Changing a nanobody against a family 2 glycosyl transferase

The target is a family 2 glycosyl transferase from Hyphomicrobiales: MVTFLFFTRNDSAALAHSLVPLVHDAVEGHVSEVVVADSGSTDSTADLADAAGCRMVQLPETSLRDVVAGARADWIVVLEPGARLAEGWHNAVMDHVMRPESAAACFRPARKGGWFARIFRSVAARRGPLARGLVIARAQALANLSANARSGEDLIRGLALKVLDAEIEPAPKD

The starting binder is a nanobody, numbered sequentially along its chain: EVQLVESGGGLVQAGGSLRLSCVASGITISDYQMAWYRQPPGNERDWVATIEGSVILYADSVKGRFTVSRDNAKNTLYLQMNSLEPEDTATYYCWDGDNDIWGQGTLVTVSS

Predicted starting complex, target first:
């Protein structure tokens, strides 16, 4: 099981898009918790997170180190609000965490065509460093955090990432 | 093109019930994340409920009183509103969360 981590600010609609499939995954026993690290949202982000059973923390009042240290699972999956993992993501993550190397990883972007192509004809996909997600051991994240780390981008900075055999639909570009 | 048309709003006494409808064209609603939002007079638009597949989420303020459903044959999303209170007075909007398309809204006024 894994801890999902989202960084949000005024992302209610995008967060809802990501959270609905995760409710199902949690019922299937693949998700230990969902943590929403929020940077001062004034929209319905908090209401949606609460309705979906997420644990909310406020940045910077809770430091990024404390957010990571407080994760329930030994492995953390960081997603951008609006991103979705394709079916089979859990098996790919479990196969990865069972390997002795414990390397940080990301997902493969979904192929063009089908449902994904329909969505992305309307909105361009994000291309930032977290667009393909981050799978990282909690212990490795804690060891690699700099004193100045404040965001999910800081968690991924400088890491060599293995690409897992599972697809992600990246969040739409704003 | 995608269109969402809400109907069923009106004036109702506190404690009463209304059912709102949202008829969709250009999409099949069962394939998308759909939601209800409301905008009280002079206020920001508030989230009410979200539905996708078998998952339905409700804002705390409406949980137990409002029910979302859909009729796939009619391509219609419903909001059953029971035990209405004056603070439920708002323009209600249907929203396609995947395409970011809003309906025109339907006004609900709850009198005391």
């Amino acid at each position: 099981m894994v801890t999902f981590l989202f960084f949000t600010r005024n992302d209610s609609a995008a967060l809802a898009h990501s959270l609905v499939p995760l409710v199902h995954d949690a019922v299937e026993g693949h998700v230990s918790e969902v943590v929403v690290a929020d940077s001062g949202s004034t929209d319905s982000t908090a209401d949606l997170a609460d309705a979906a059973g997420c644990r909310m923390v406020q940045l910077p009042e809770t430091s990024l180190r404390d957010v990571v240290a407080g994760a329930r699972a030994d492995w953390i999956v960081v997603l951008e609000p609006g991103a979705r993992l394709a079916e089979g993501w859990h098996n790919a993550v479990m196969d990865h965490v069972m390997r002795p190397e414990s390397a940080a990883a990301c997902f493969r972007p979904a192929r063009k065509g089908g449902w994904f192509a329909r969505i992305f004809r309307s909105v361009a996909a994000r291309r930032g460093p977290l667009a393909r997600g981050l799978v990282i051991a909690r212990a490795q994240a804690l060891a690699n955090l700099s004193a100045n780390a404040r965001s999910g981008e800081d968690l991924i900075r400088g890491l060599a990432l293995k690409v897992l055999d599972a697809e992600i639909e990246p969040a739409p570009k704003d | 093109e995608v269109q969402l048309v809400e109907s069923g709003g009106g004036l109702v006494q506190a404690g009463g019930s209304l059912r709102l409808s949202c008829v969709a064209s250009g999409i099949t609603i069962s394939d998308y994340q759909m939601a209800w939002y409301r905008q009280p007079p002079g206020n920001e638009r508030d989230w009410v409920a979200t539905i996708e597949g078998s998952v339905i989420l409700y804002a705390d303020s409406v949980k137990g009183r409002f029910t979302v459903s859909r009729d796939n044959a009619k391509n219609t999303l419903y909001l059953q509103m029971n035990s209405l209170e004056p603070e439920d007075t708002a323009t209600y909007y249907c929203w396609d969360g995947d395409n970011d398309i809003w309906g025109q809204g339907t006004l609900v006024t709850v009198s005391s």

All structures and binding effects here are predicted by computation, not measured in a laboratory.

1. Problem: Binder L57, in CDR2, rests against target A51 and A52. Does L57I help or harm? Solution: It harms predicted binding. The variant finds no reliable placement, perhaps because branching next to the backbone fits poorly against these helical alanines.

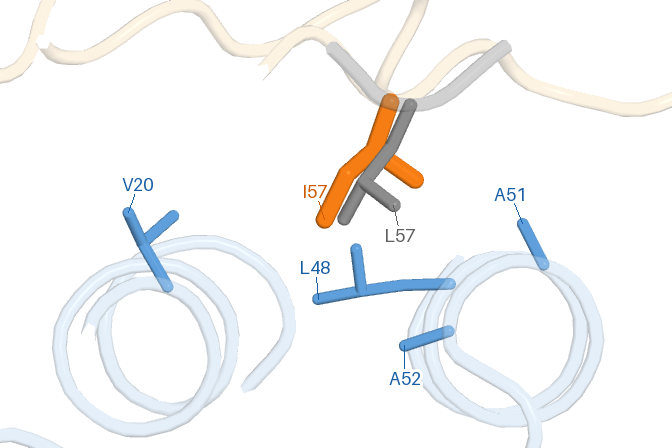
L57I near target V20, L48, A51 and A52, with the old side chain gray, the new one orange and target residues blue. Throughout, dashed lines are the polar contacts of just the one model drawn; the description keeps to bonds found in a majority of the models.

2. Problem: Binder Y32, in CDR1, has no steady partner, while T50, in CDR2, grazes target V20 and L48. Does Y32F+T50Y qualify as an improvement? Solution: It doesn't; predicted binding goes down. The binder's position becomes uncertain. Tyrosine may crowd position 50, but neither change is tested alone.

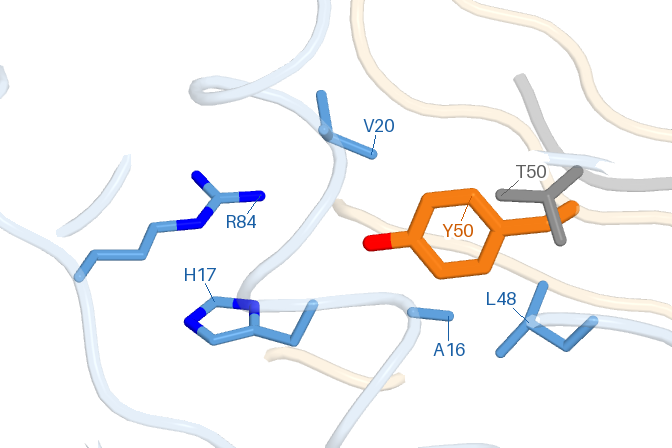
T50Y near target A16, H17, V20, L48 and R84.

3. Problem: Binder N99, in CDR3, makes no lasting target contact. Is N99Y helpful, hurtful or neutral? Solution: Hurtful, by prediction. No dependable complex emerges, and the contacts do not explain why.

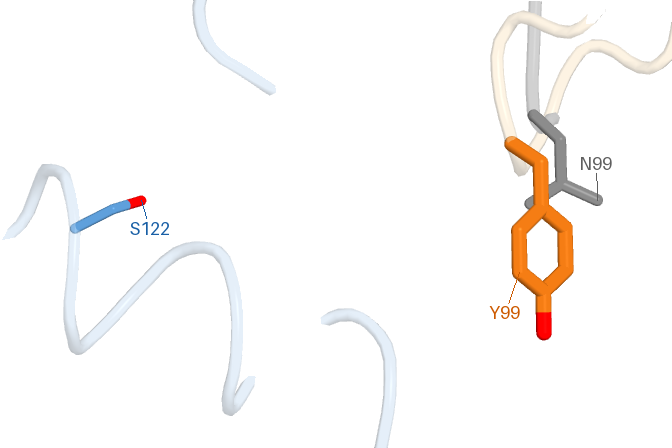
N99Y near target S122.

4. Problem: L57M replaces the binder leucine beside target A51 and A52 with a flexible, unbranched chain. Does it help or harm? Solution: It harms modelled binding. The docking is unresolved; methionine's flexibility may make it costlier to hold in place.

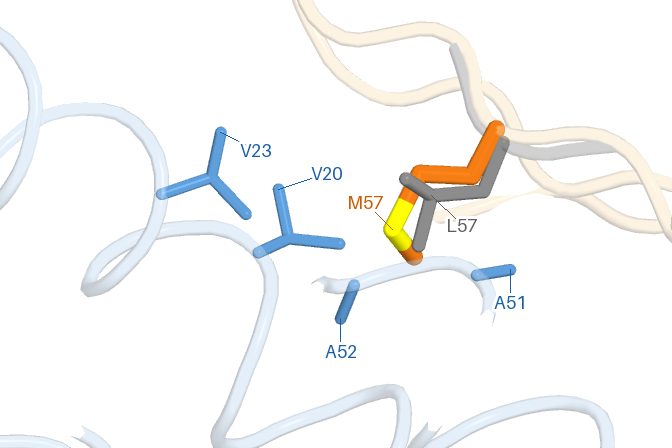
L57M near target V20, V23, A51 and A52.

5. Problem: In CDR2, binder E52 touches target V20 and forms a salt bridge with R84, while L57 meets target A51 and A52. Does E52D+L57T earn a place? Solution: No; expected binding falls. No trustworthy arrangement appears. Both side chains shorten, so either may fall short of its partners.

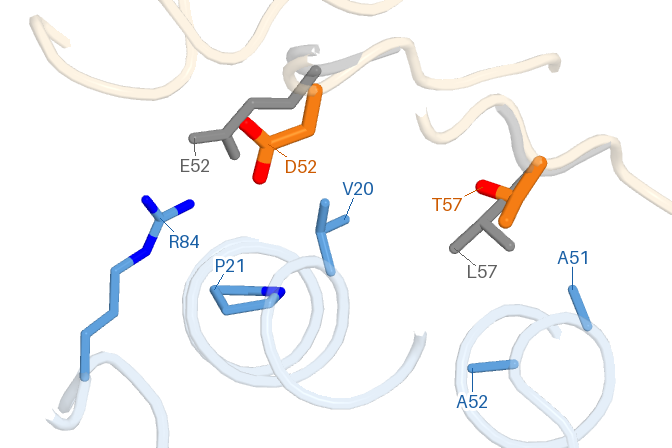
E52D+L57T laid onto the template's pose, near target V20, A51, A52 and R84.

6. Problem: L57N puts an amide where binder leucine touches target A51 and A52. How would you rate it? Solution: It hurts computed binding. The binder has no settled position, plausibly because a polar group gives up water without finding hydrogen-bond partners in alanine side chains.

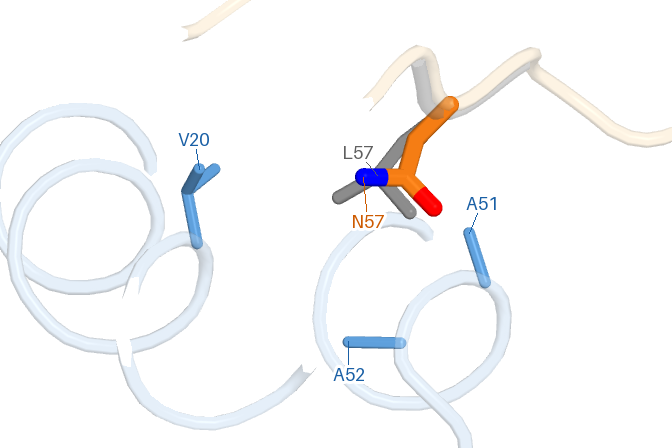
L57N laid onto the template's pose, near target V20, A51 and A52.

7. Problem: Binder D98, in CDR3, hydrogen-bonds to target H17 and touches I119, while L57 lies against target A51 and A52. Does L57M+D98W help or harm? Solution: Neither, really; predicted binding is about level, so the starting design remains the template. M57 keeps only target A52, W98 meets target H17, W115, R118 and I119, and binder V55 gains target H24. Since L57M alone hurts, tryptophan's broad surface probably compensates.

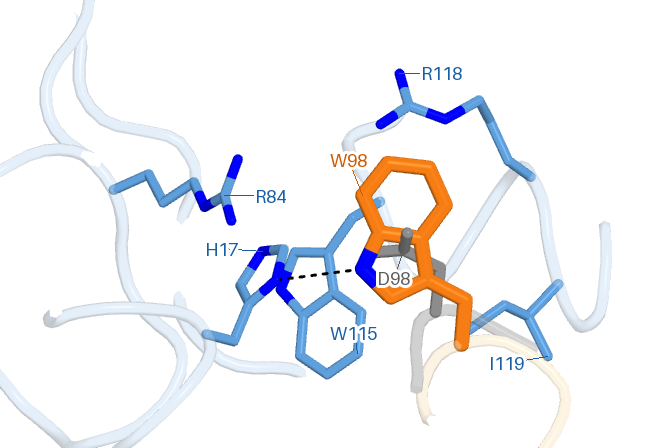
D98W near target H17, W115, R118 and I119.

8. Problem: Binder T50 only brushes target V20 and L48. If you keep only improvements, does T50W qualify? Solution: It doesn't; modelled binding drops. The complex cannot be placed with confidence, suggesting too little room for tryptophan.

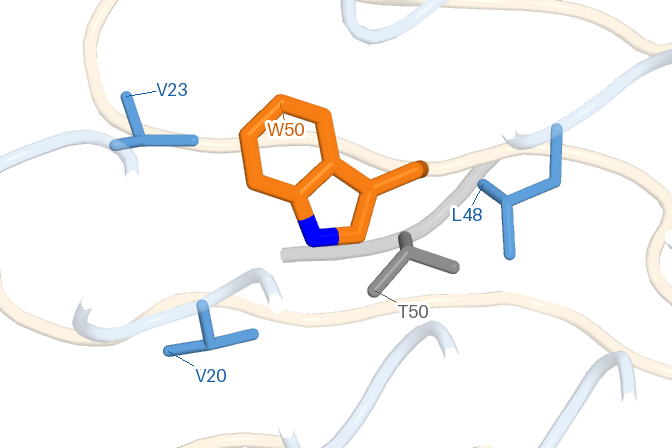
T50W near target V20, V23 and L48.

9. Problem: D98Q swaps the binder aspartate contacting target H17 and I119 for a longer, uncharged amide. Does it help, hurt or do nothing? Solution: It helps predicted binding, and D98Q enters the template. Q98 merely skims target W115 and R118, so contacts do not explain the gain. Removing a charge beside a largely hydrophobic patch may matter.

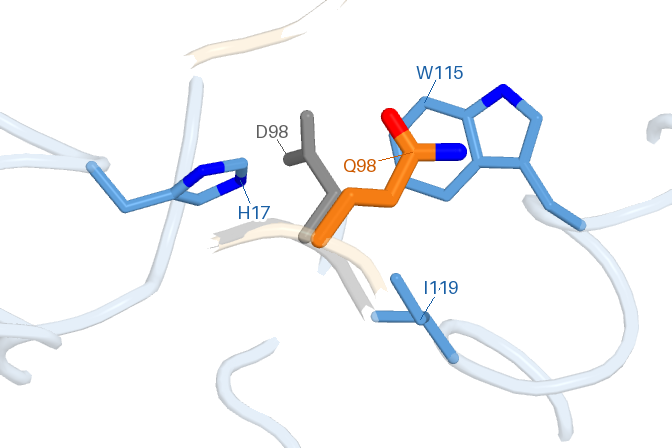
D98Q near target H17, W115 and I119.

10. Problem: L57F puts an aromatic ring where binder leucine meets target A51 and A52. Does it help or harm? Solution: It helps greatly in the prediction, and the template now carries L57F+D98Q. F57 keeps both alanines and adds target V23 and L48, probably filling the hydrophobic space between helices better. Binder Q33 moves its hydrogen bond from the backbone of target A16 to that of A13, and E52 gains one to target H17. Binder W47 loses its backbone hydrogen bond to target S44.

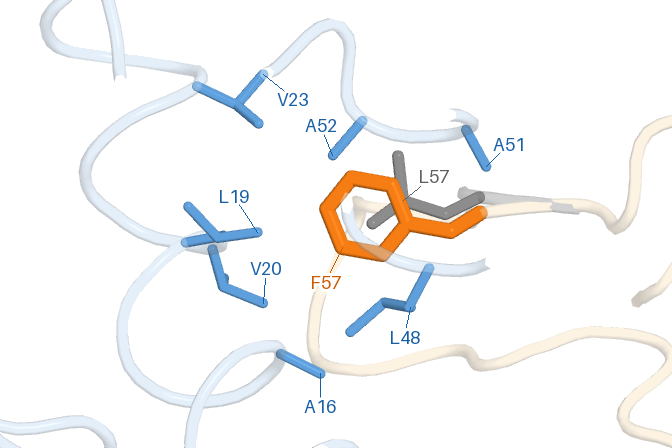
L57F near target L19, V23, L48, A51 and A52.

11. Problem: Binder D31, in CDR1, lacks a steady contact, while F57 nestles against target V23, L48, A51 and A52. Does D31N+F57Y make the cut? Solution: No; expected binding falls sharply. No convincing placement remains. Burying tyrosine's hydroxyl among nonpolar residues is a likely cause, though D31N may contribute.

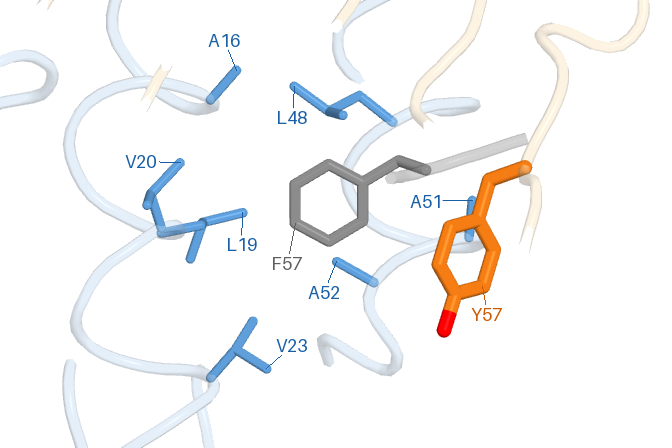
F57Y near target L19, V23, L48, A51 and A52.

12. Problem: Binder E52 hydrogen-bonds to target H17, touches V20 and pairs with the charge of R84. What is your rating of E52N? Solution: It hurts computed binding badly. N52 keeps target H17 and V20, but the salt bridge becomes a hydrogen bond. Binder Q33 gains a bond to the target H17 backbone, while V55 loses target V23 and F57 loses target A51. The shorter side chain may pull CDR2 out of position to reach its partners.

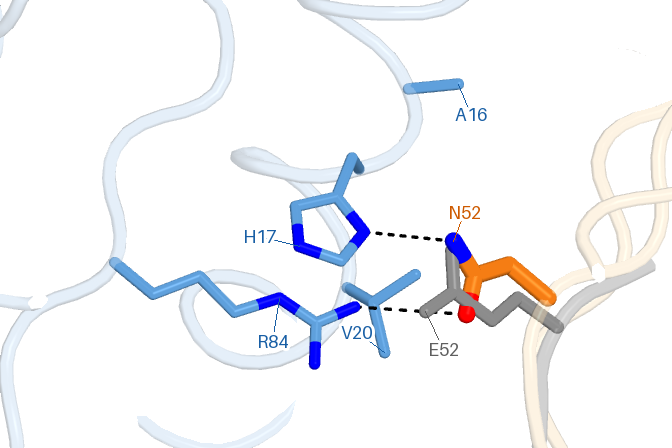
E52N near target A16, H17, V20 and R84.

13. Problem: Binder E52 engages target H17, V20 and R84, while Q98 has no steady partner. Does E52Q+Q98F help or harm? Solution: It helps predicted binding, and both changes join F57 in the template. Q52 keeps target H17 and V20 without the salt bridge, and F98 lies against target A13, H17, W115, F116 and F120. Binder Y32 gains target I119 and F120, and Y37 gains target S44, while F57 loses target A51 and W95 loses target A13. Aromatic packing could account for the gain, but this round does not separate the changes.

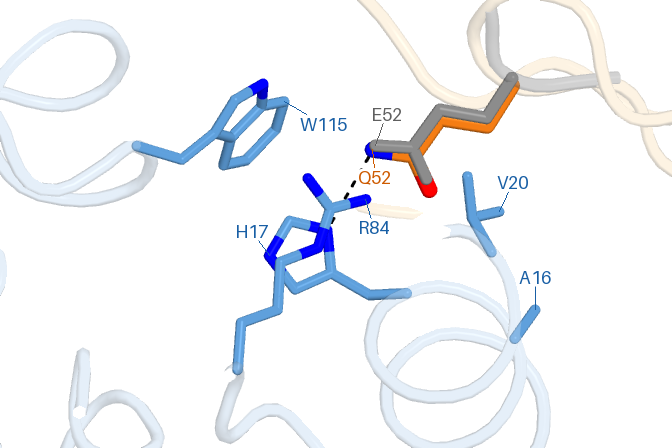
E52Q near target H17, V20, R84 and W115.

14. Problem: Binder F98 sits among target A13, H17, W115, F116 and F120. Does F98N qualify for keeping? Solution: It doesn't; modelled binding drops steeply. N98 touches only target I119, and binder Y32 and Y37 lose their new contacts. A small amide probably cannot replace the ring's packing in this aromatic cluster.

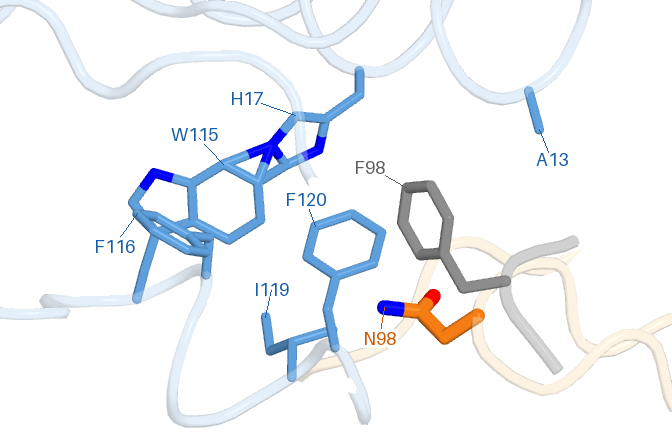
F98N near target A13, H17, W115, F116, I119 and F120.

15. Problem: Binder Q33, in CDR1, touches target A13 and hydrogen-bonds to its backbone, while F98 contacts target A13, H17 and the aromatic cluster. Is Q33W+F98W helpful, hurtful or neutral? Solution: Very hurtful, by prediction. The binder's placement is unreliable. Two bulky rings may compete for room around target A13. Tryptophan at 98 is tolerated in round 7, which casts suspicion on Q33W, but that template differs.

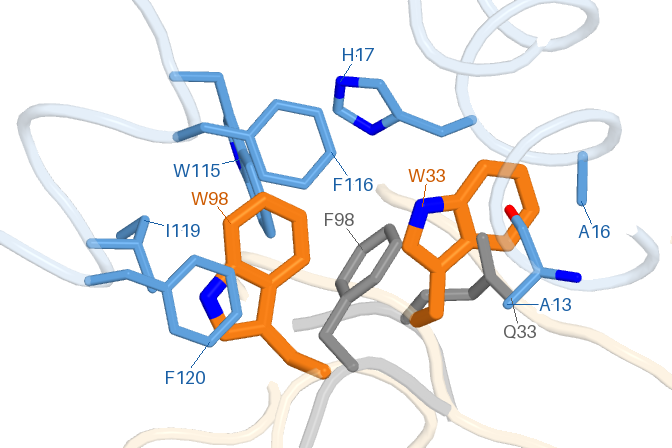
Q33W+F98W laid onto the template's pose, near target A13, H17, W115, F116 and F120.

16. Problem: Binder T50 now rests against target L48. Does T50W help or harm this template? Solution: It harms predicted binding severely. As in round 8, no well-defined complex results, again suggesting a space too tight for a large ring.

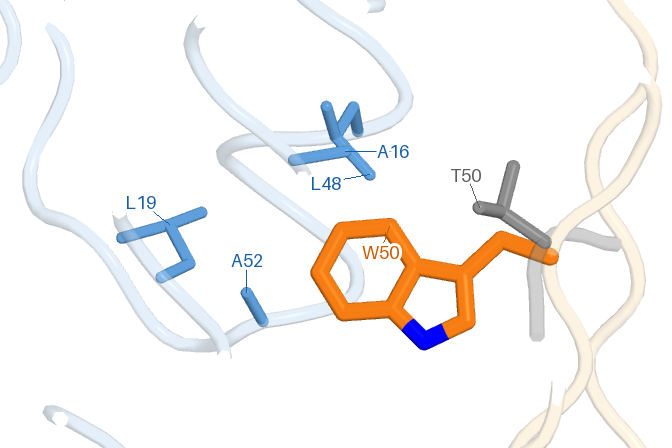
T50W near target A16, L19, L48 and A52.

The best design comes from round 13, carries E52Q+L57F+D98F relative to the start, and is predicted to bind far better: EVQLVESGGGLVQAGGSLRLSCVASGITISDYQMAWYRQPPGNERDWVATIQGSVIFYADSVKGRFTVSRDNAKNTLYLQMNSLEPEDTATYYCWDGFNDIWGQGTLVTVSS

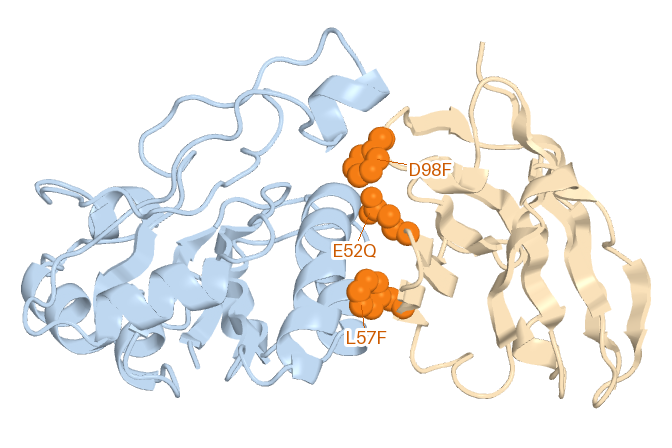
The whole final complex, with the target pale blue, the binder pale orange and the side chains of E52Q+L57F+D98F as orange spheres.

The predictions favor a binder with phenylalanine on each of two hydrophobic target patches. In the confidently modelled final interface, binder F57 meets target L19, V23 and A52, supported by V55 on target V20 and V23 and by framework W47 on target S44, D47, L48 and A51. Binder F98 meets target A13, H17, W115, F116 and F120, with binder Y32 covering target I119 and F120.

Polar binder residues complete the surface: Q33 hydrogen-bonds to the target A13 backbone, Y37 to target S44 and Q52 to target H17. Position 52 appears to need the reach of glutamate or glutamine, and can do without the charge, at least alongside F98.

The predictions disfavor asparagine at binder positions 52 and 98, large rings at 50, and isoleucine, methionine or asparagine at 57. Threonine or tyrosine at 57, aspartate at 52 and tryptophan at 33 also look risky, though each is seen only with a second change.